# Swapping side chains on a minibinder for an actinomycete peptidoglycan-binding protein

The target is a peptidoglycan-binding protein from Actinomycetes.

Target sequence: MRTTILSRTLLSATTVVALAAGSLAAAGTGFAAPSAARPAATTEAVTPQAVNNLGLNATEAKKVQHWLKTYWGYTGAIDGRLGTNSWKAFQRCLKKYWGYTGPIDGIVGKGTVQGLQRLLKAYWGYTGGIDGIAGSGTRAAFKHFANGR

Starting binder: QEFDPNDPAARERRILLEFADSDPEAKKKAKSPAEAFRYLFEAIDNGDEEIMRKFAEVLRRHGIDSPEEMVEFLAAFGFSEEEISRFRRAVFQ

Here is the predicted structure of the unmutated complex.
Amino acid sequence: MRTTILSRTLLSATTVVALAAGSLAAAGTGFAAPSAARPAATTEAVTPQAVNNLGLNATEAKKVQHWLKTYWGYTGAIDGRLGTNSWKAFQRCLKKYWGYTGPIDGIVGKGTVQGLQRLLKAYWGYTGGIDGIAGSGTRAAFKHFANGR
Amino acid sequence: QEFDPNDPAARERRILLEFADSDPEAKKKAKSPAEAFRYLFEAIDNGDEEIMRKFAEVLRRHGIDSPEEMVEFLAAFGFSEEEISRFRRAVFQ
Repeated sequence: MRTTILSRTLLSATTVVALAAGSLAAAGTGFAAPSAARPAATTEAVTPQAVNNLGLNATEAKKVQHWLKTYWGYTGAIDGRLGTNSWKAFQRCLKKYWGYTGPIDGIVGKGTVQGLQRLLKAYWGYTGGIDGIAGSGTRAAFKHFANGR
Repeated sequence: QEFDPNDPAARERRILLEFADSDPEAKKKAKSPAEAFRYLFEAIDNGDEEIMRKFAEVLRRHGIDSPEEMVEFLAAFGFSEEEISRFRRAVFQ
């Protein structure tokens, strides 16, 4: 149902979706350790080499990707893998609302993490500093954010 | 309406505090922007249309007055599609 979510094409008044999230669900495979690394078996495994889920599991990352696709210009697959294009979309939100001043480059660097920390601190339970280091507190709050989606 | 680089959430905090002040129960329960946000979050989750309309009026006073702008504001704080849909129906019918 989620992978055939026609609602991906009807999300808001101006819905736009291209999606073939026929990618395999979390890997219950034995191949990847806990990273659930079974990628979508698509040739557009122009997979962003810089996948960085910041501790989210695949289900949580898919929730974040759905939010990114609906509101922040993400056009990739809902595959549970936060790659460069996912992070570019996230940076658009962080730039507009959460104090990110760097480029929309998909790199999860200090500034991107600081923007994320501001979002997480506002409501999602982050109590640490805005230090740009995605430590355990940042990752825990990010899971809280993802699951509140 | 513009992001403040020295305090990037200042406008949003003012909006949330003003929202809390606009409703007697919210004013009792929400003394900080985070508490005001939680009150709003719960009101949307519960389908409390009166509270949703009060929040929309605060957004309008701050120049956030189109459906697209209000939806984006809520999305930036992490509201789900379902919650935003409830808000949109309550405010714009």

All structures and binding effects here are computed, and it would take experiments to confirm them.

## Methionine in place of Leu16

Leu16, in the binder's first helix, has no steady contact with the target. Swapping it for methionine is predicted to strengthen binding, so this mutant becomes the baseline. Met16 just grazes the target's Tyr123. Its longer, flexible chain may reach the ring more easily than branched leucine, though so light a touch is a thin explanation.

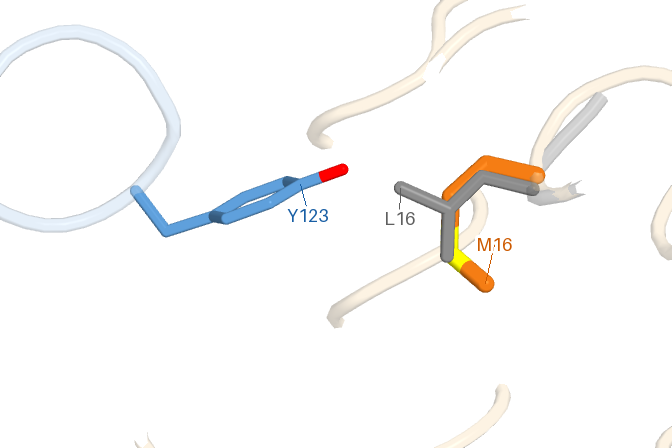
Methionine replaces Leu16 near the target's Tyr123, with the old side chain in gray, the new one in orange and target residues in blue. Throughout, dashed lines are the polar contacts of just the one model drawn; a bond that most other predictions lack is treated as absent in the text.

## Arginine in place of Asn46

The binder's Asn46 sits in helix 3 and makes no lasting target contact. With arginine there, computed binding is essentially unchanged, and the baseline keeps asparagine. Arg46 finds no partner on the target either, which probably leaves its added length and charge with little to do.

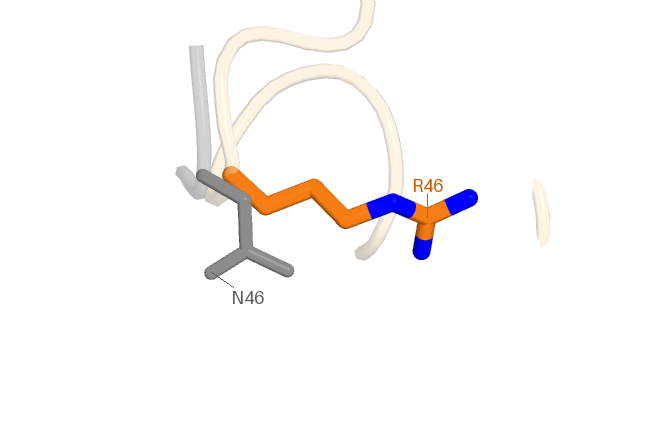
Arginine replaces Asn46, with no target residue close enough to draw.

## Arginine in place of Glu72

Glu72, in the binder's helix 5, lies against the target's Trp72, Lys96 and Tyr97, forming a salt bridge with the lysine and a hydrogen bond with the tyrosine. Arginine here is predicted to weaken binding, and the glutamate stays.

Arg72 retains only the contact with the target's Trp72. The likely cost is the loss of both polar links, compounded by putting a positive charge near a lysine.

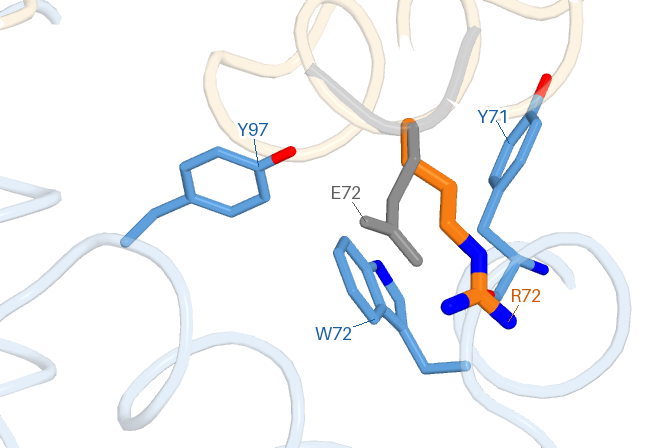
Arginine replaces Glu72 among the target's Tyr71, Trp72 and Tyr97, with the old binder laid onto the new pose.

## Valine in place of Ala9

In the baseline, Ala9 of helix 1 rests against the target's Trp98. Computed binding goes up with valine, and the swap is carried forward. Val9 meets the same tryptophan, and its extra methyl groups probably cover more of that broad, nonpolar ring.

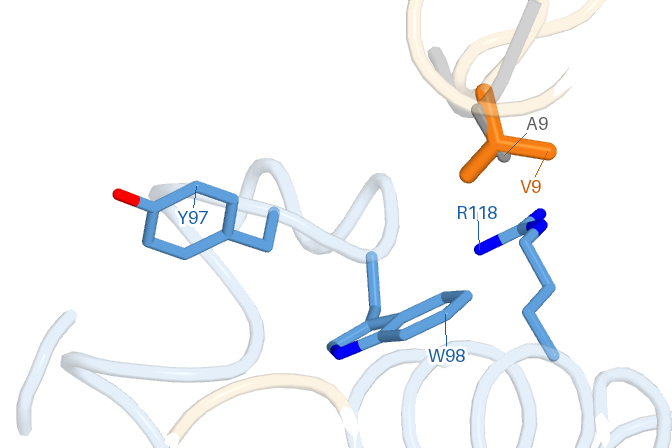
Valine replaces Ala9 near the target's Tyr97, Trp98 and Arg118, with the old binder laid onto the new pose.

## Threonine in place of Ala75, aspartate in place of Glu81

The binder's Ala75, in helix 5, touches the target's Tyr71 and hydrogen-bonds through its backbone to Trp67. Glu81, in binder helix 6, touches the same tyrosine and hydrogen-bonds to the target's His66. Together, the swaps are predicted to weaken binding sharply, and neither is kept.

Thr75 preserves alanine's contacts, while the shorter Asp81 stays against Tyr71 and hydrogen-bonds to it instead of His66. Crowding by the branched threonine or loss of the histidine bond could be responsible, but this mutant cannot separate them.

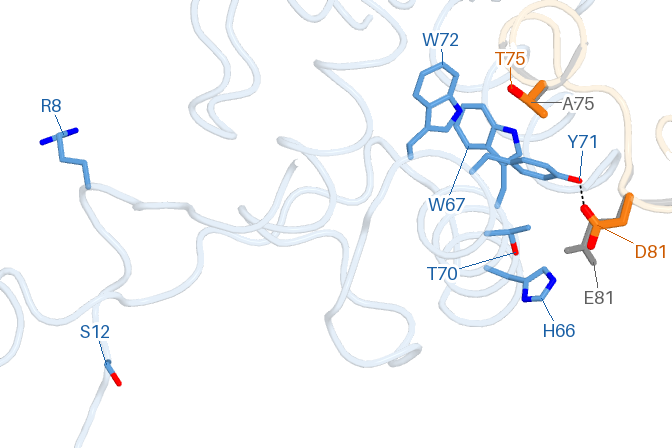
Threonine replaces Ala75 and aspartate replaces Glu81, near target residues including His66, Trp67, Thr70 and Tyr71.

## Valine in place of Ala75, aspartate in place of Glu82

This mutant also changes the binder's Ala75, beside the target's Trp67 and Tyr71, and pairs it with a swap at Glu82, a helix 6 residue with no regular target contact. Computed binding falls steeply, so the baseline stands.

Val75 touches the target's Trp67, Tyr71 and Trp72, but its backbone hydrogen bond is gone and the binder shifts. Binder residues Val9 and Phe37 pick up the target's Arg118 and Ala122, respectively, while binder Val71 loses Tyr71, Ala76 loses Trp72 and Glu81 loses its bond to His66. Since Asp82 remains out of contact, the likelier culprit is valine prying the surfaces out of register.

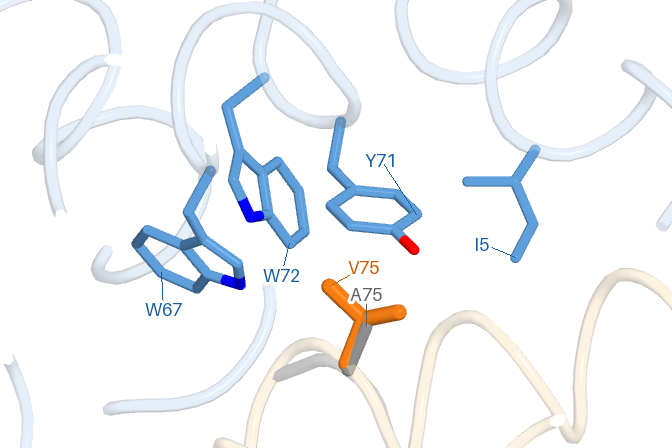
Valine replaces Ala75 near the target's Trp67, Tyr71 and Trp72, with the old binder laid onto the new pose.

## Methionine in place of Val9

The binder's Val9 leans on the target's Trp98. Lengthening it to methionine sends computed binding down, and valine is retained. Met9 still reaches the tryptophan, but the binder settles in a different pose. Taken with the alanine result, this suggests a spot that suits a compact nonpolar group, larger than a methyl but shorter than methionine.

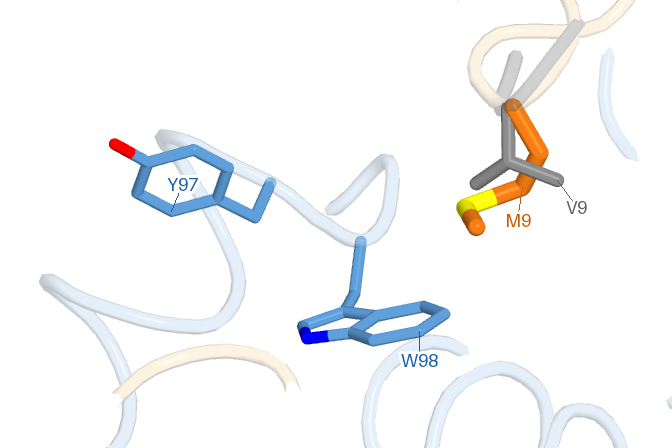
Methionine replaces Val9 beside the target's Tyr97 and Trp98, with the old binder laid onto the new pose.

## Asparagine in place of Ala75

Here the binder's Ala75, with its backbone bond to the target's Trp67 and its contact with Tyr71, is the only residue changed. Asparagine is predicted to weaken binding greatly and is discarded.

The mutant has no reliable bound arrangement, so its contacts cannot be read. Still, this swap shows that position 75 alone can account for a large predicted loss. Threonine, valine and asparagine differ in polarity but all exceed alanine in size, which points to a shortage of room.

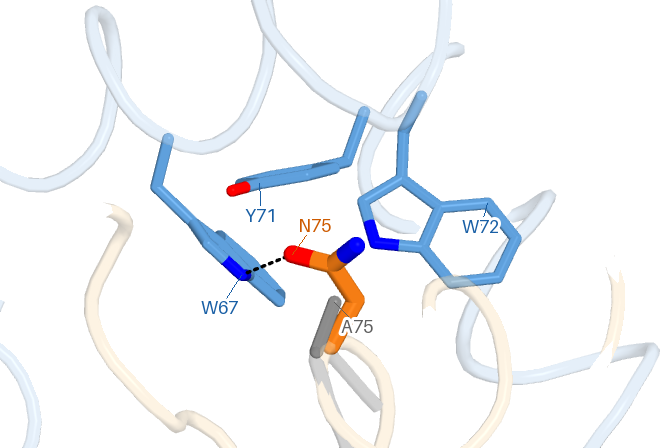
Asparagine replaces Ala75, shown with the target's Trp67, Tyr71 and Trp72.

## Glycine in place of Ala76, leucine in place of Phe77

These neighbors sit at the end of binder helix 5. Ala76 nestles against the target's Trp72 and Tyr97, with a backbone hydrogen bond to Trp98. Phe77 touches that same Trp98 and bonds through its backbone to the target's Trp124. The pair of swaps leaves computed binding about level, and the baseline is unchanged.

Both backbone bonds survive. Gly76 gives up alanine's ring contacts, while Leu77 keeps Trp98 and adds the target's Tyr123. The pose shifts, with binder Glu12 now touching and hydrogen-bonding to Tyr123 as binder Phe41 leaves it. A loss and a gain may be canceling out.

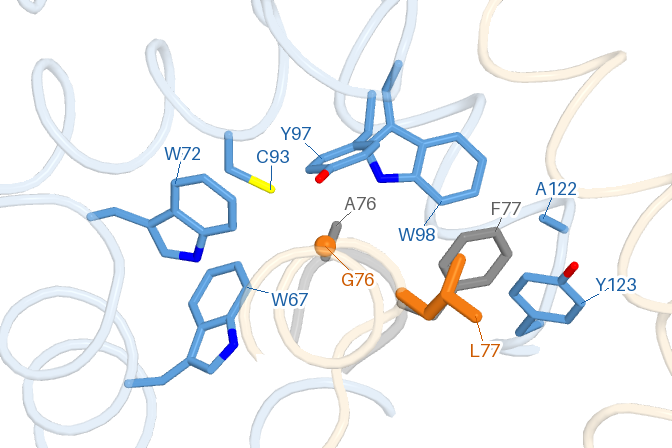
Glycine replaces Ala76 and leucine replaces Phe77, among target residues including Trp72, Tyr97, Trp98 and Tyr123.

## Histidine in place of Glu81, aspartate in place of Glu83

Both positions are in binder helix 6. Glu81 hydrogen-bonds to the target's His66 and touches Tyr71, whereas Glu83 has no steady partner. This mutant is predicted to weaken binding and is set aside.

His81 trades its old contacts for a hydrogen bond to Tyr71, and Asp83 stays clear of the target. Elsewhere, the binder's Phe79 gains a backbone bond to the target's Arg149, and its Phe41 loses Tyr123. Both aspartate and histidine at 81 give up the His66 bond, so it may matter, but neither is tested alone.

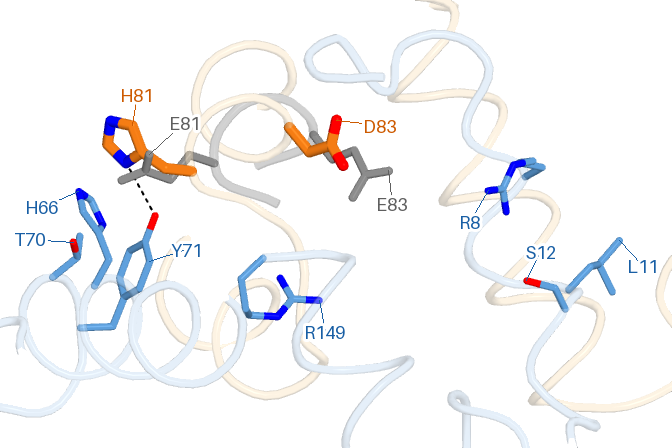
Histidine replaces Glu81 and aspartate replaces Glu83, with target residues including His66, Thr70, Tyr71 and Arg149.

## Asparagine in place of Glu12

Glu12, in binder helix 1, only brushes the target's Tyr97. Changing it to asparagine is predicted to strengthen binding, making this the new baseline.

Asn12 hydrogen-bonds to the backbone of Tyr97, and the binder's Pro8 moves onto that tyrosine from the target's Gly99 and Arg118. A short, neutral amide can both donate and accept hydrogen bonds, and it probably costs less than a charged carboxylate to tuck among aromatic rings.

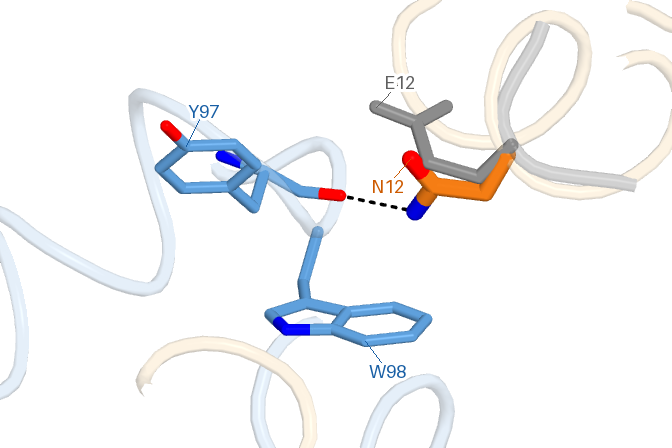
Asparagine replaces Glu12 beside the target's Tyr97 and Trp98.

## Tyrosine in place of Glu72, glutamate in place of Ala76

The binder's Glu72 holds the salt bridge to the target's Lys96 and the hydrogen bond to Tyr97. One helical turn along, Ala76 fits against the target's Trp72 and Tyr97. Computed binding drops heavily when both are swapped, and the mutant goes no further.

No dependable bound structure emerges. Tyrosine cannot form the salt bridge, and glutamate brings bulk and charge to a spot that held a methyl group, so either swap could plausibly do the damage.

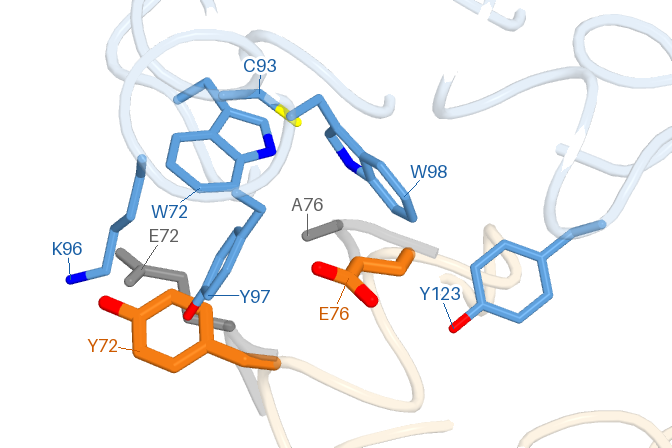
Tyrosine replaces Glu72 and glutamate replaces Ala76, shown with target residues including Trp72, Lys96, Tyr97 and Trp98.

## Glycine in place of Ala76

This time the binder's Ala76 changes alone, removing the methyl group that meets the target's Trp72 and Tyr97. The swap is predicted to weaken binding by a wide margin, so alanine stays.

Gly76 keeps the backbone bond to the target's Trp98 but loses both ring contacts. It probably leaves a gap, and glycine also tends to loosen helices. The earlier neutral result hints that Leu77 can compensate, although that baseline still had Glu12.

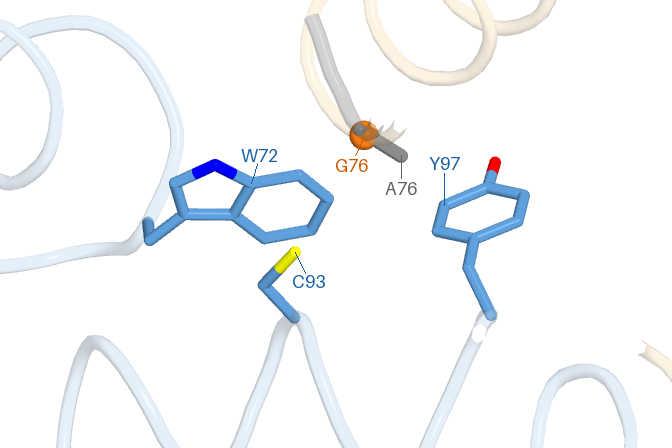
Glycine replaces Ala76 near the target's Trp72, Cys93 and Tyr97, with the old binder laid onto the new pose.

## Arginine in place of Phe41, leucine in place of Phe77

Phe41, in binder helix 3, sits against the target's Tyr123. The binder's Phe77 touches the target's Trp98 and makes a backbone bond to Trp124. With both swaps, computed binding goes up, and the pair enters the baseline.

Arg41 lies against Trp124, a reasonable match because tryptophan rings interact well with positive groups. Leu77 keeps phenylalanine's contacts and adds Tyr123. Meanwhile, the binder's Asn12 leaves the target's Tyr97 backbone to touch Trp98 and Tyr123, hydrogen-bonding to the latter. Removing the bulky phenyl rings may let the binder close more neatly around this tyrosine, but neither swap can claim the gain alone.

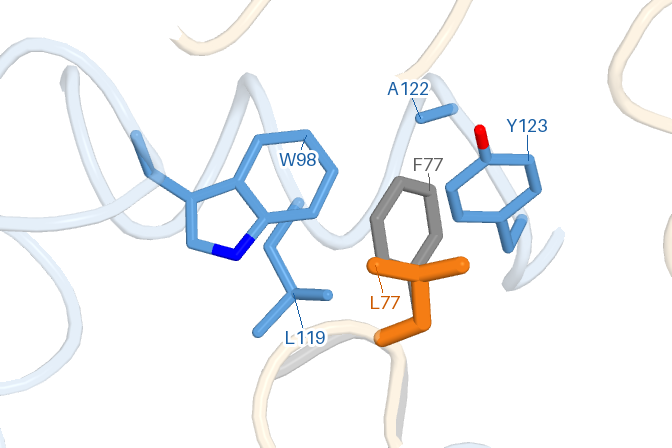
Leucine replaces Phe77 among the target's Trp98, Leu119, Ala122 and Tyr123.

## Glutamate in place of Ser80

Ser80, in the loop between binder helices 5 and 6, touches the target's Arg149. Glutamate makes no real difference to computed binding and is not adopted.

Despite the opposite charges, no salt bridge forms, and Glu80 touches the target's Gly148 instead. The binder's Gly78 and Phe79 lose their backbone bonds to Arg149, while its Arg41 leaves Trp124 to hydrogen-bond with the Gly148 backbone. The target's tail seems to allow alternative arrangements of similar worth.

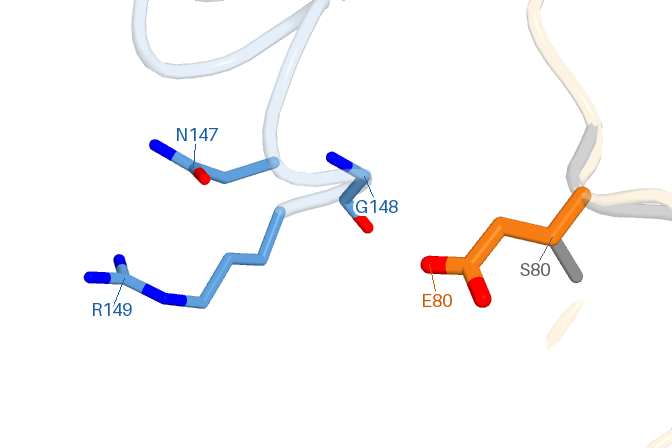
Glutamate replaces Ser80 near the target's Asn147, Gly148 and Arg149.

## Isoleucine in place of Ala20

Ala20 lies in binder helix 1, without a consistent target contact. Computed binding holds roughly steady with isoleucine, so the baseline keeps alanine. Ile20 does not engage the target either. The binder's Asn12 loses its close fit against the target's Tyr123 and its Arg41 slips off Trp124, apparently at little cost.

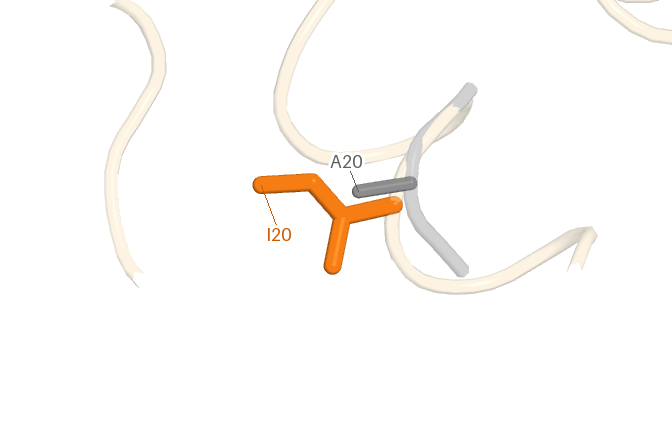
Isoleucine replaces Ala20, with no target residue near enough to show.

## Aspartate in place of Glu57

The binder's Glu57, in helix 4, has no steady contact with the target. Shortening it to aspartate has no clear predicted effect on binding, and the swap is dropped. Asp57 keeps the charge and remains off the interface, so the target probably sees little difference.

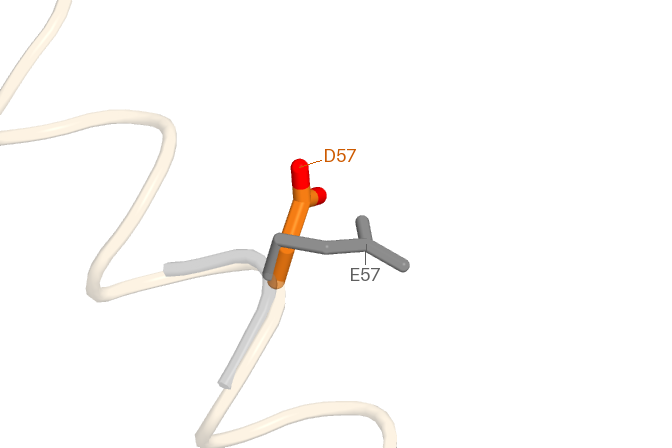
Aspartate replaces Glu57, with no target residue within drawing range.

## Aspartate in place of Asn12, phenylalanine in place of Met16

In binder helix 1, Asn12 touches the target's Trp98 and Tyr123 and hydrogen-bonds to the tyrosine, which Met16 now also rests against. This double swap is predicted to weaken binding, and the baseline stands.

Phe16 maintains contact with Tyr123, but Asp12 loses the hydrogen bond and only skims the rings. New hydrogen bonds from binder Arg41 to the target's Gly148 backbone and from binder Glu81 to Thr70 evidently do not compensate. The result fits the earlier preference for an amide over an acid at position 12, though the stiffer Phe16 may contribute.

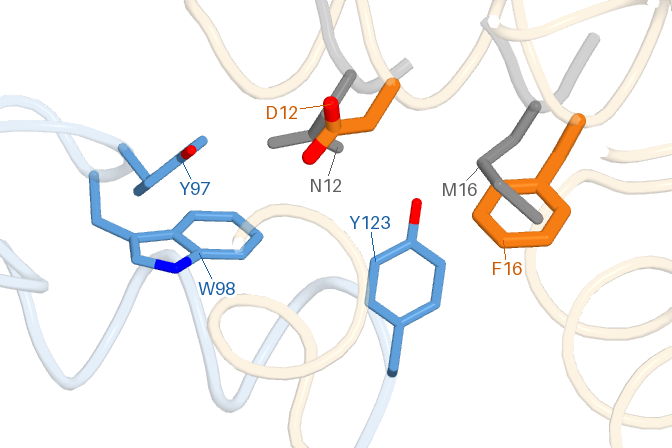
Aspartate replaces Asn12 and phenylalanine replaces Met16, beside the target's Tyr97, Trp98 and Tyr123.

## What the predictions favor against this target

The best design carries Val9, Asn12, Met16, Arg41 and Leu77. It is predicted to bind much more strongly than the starting binder, and its interface is modelled with confidence.

Final binder: QEFDPNDPVARNRRIMLEFADSDPEAKKKAKSPAEAFRYLREAIDNGDEEIMRKFAEVLRRHGIDSPEEMVEFLAALGFSEEEISRFRRAVFQ

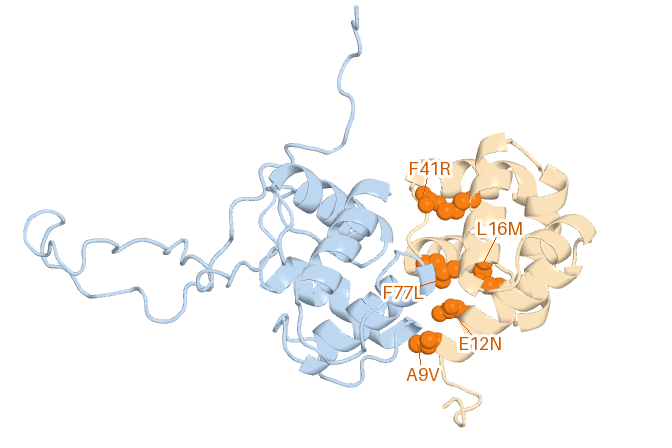
The final complex, with the target in pale blue, the binder in pale orange and side chains that differ from the start as orange spheres.

The target offers a surface rich in tryptophan and tyrosine, and binder helix 5 supplies the core of the fit. The predictions favor glutamate at binder position 72, paired with the target's Lys96 and Tyr97, and alanine at 75 and 76, close against the target's Tyr71, Trp72 and Tyr97. Backbone hydrogen bonds from binder positions 75 to 77 reach the target's Trp67, Trp98 and Trp124.

Around the target's Trp98 and Tyr123, the predictions favor a compact nonpolar residue at binder position 9, a neutral amide at 12 and methionine at 16. Leucine at 77 and arginine at 41, next to the target's Trp124, are supported as a pair. Glutamate is the cautious choice at binder position 81, although it has no steady contact in the final model, while the swaps tried at 20, 46, 57 and 80 matter little.

The changes to avoid, by these predictions, are anything larger than alanine at binder position 75, glycine on its own at 76, loss of the negative charge at 72, a long side chain at 9 and an acid at 12.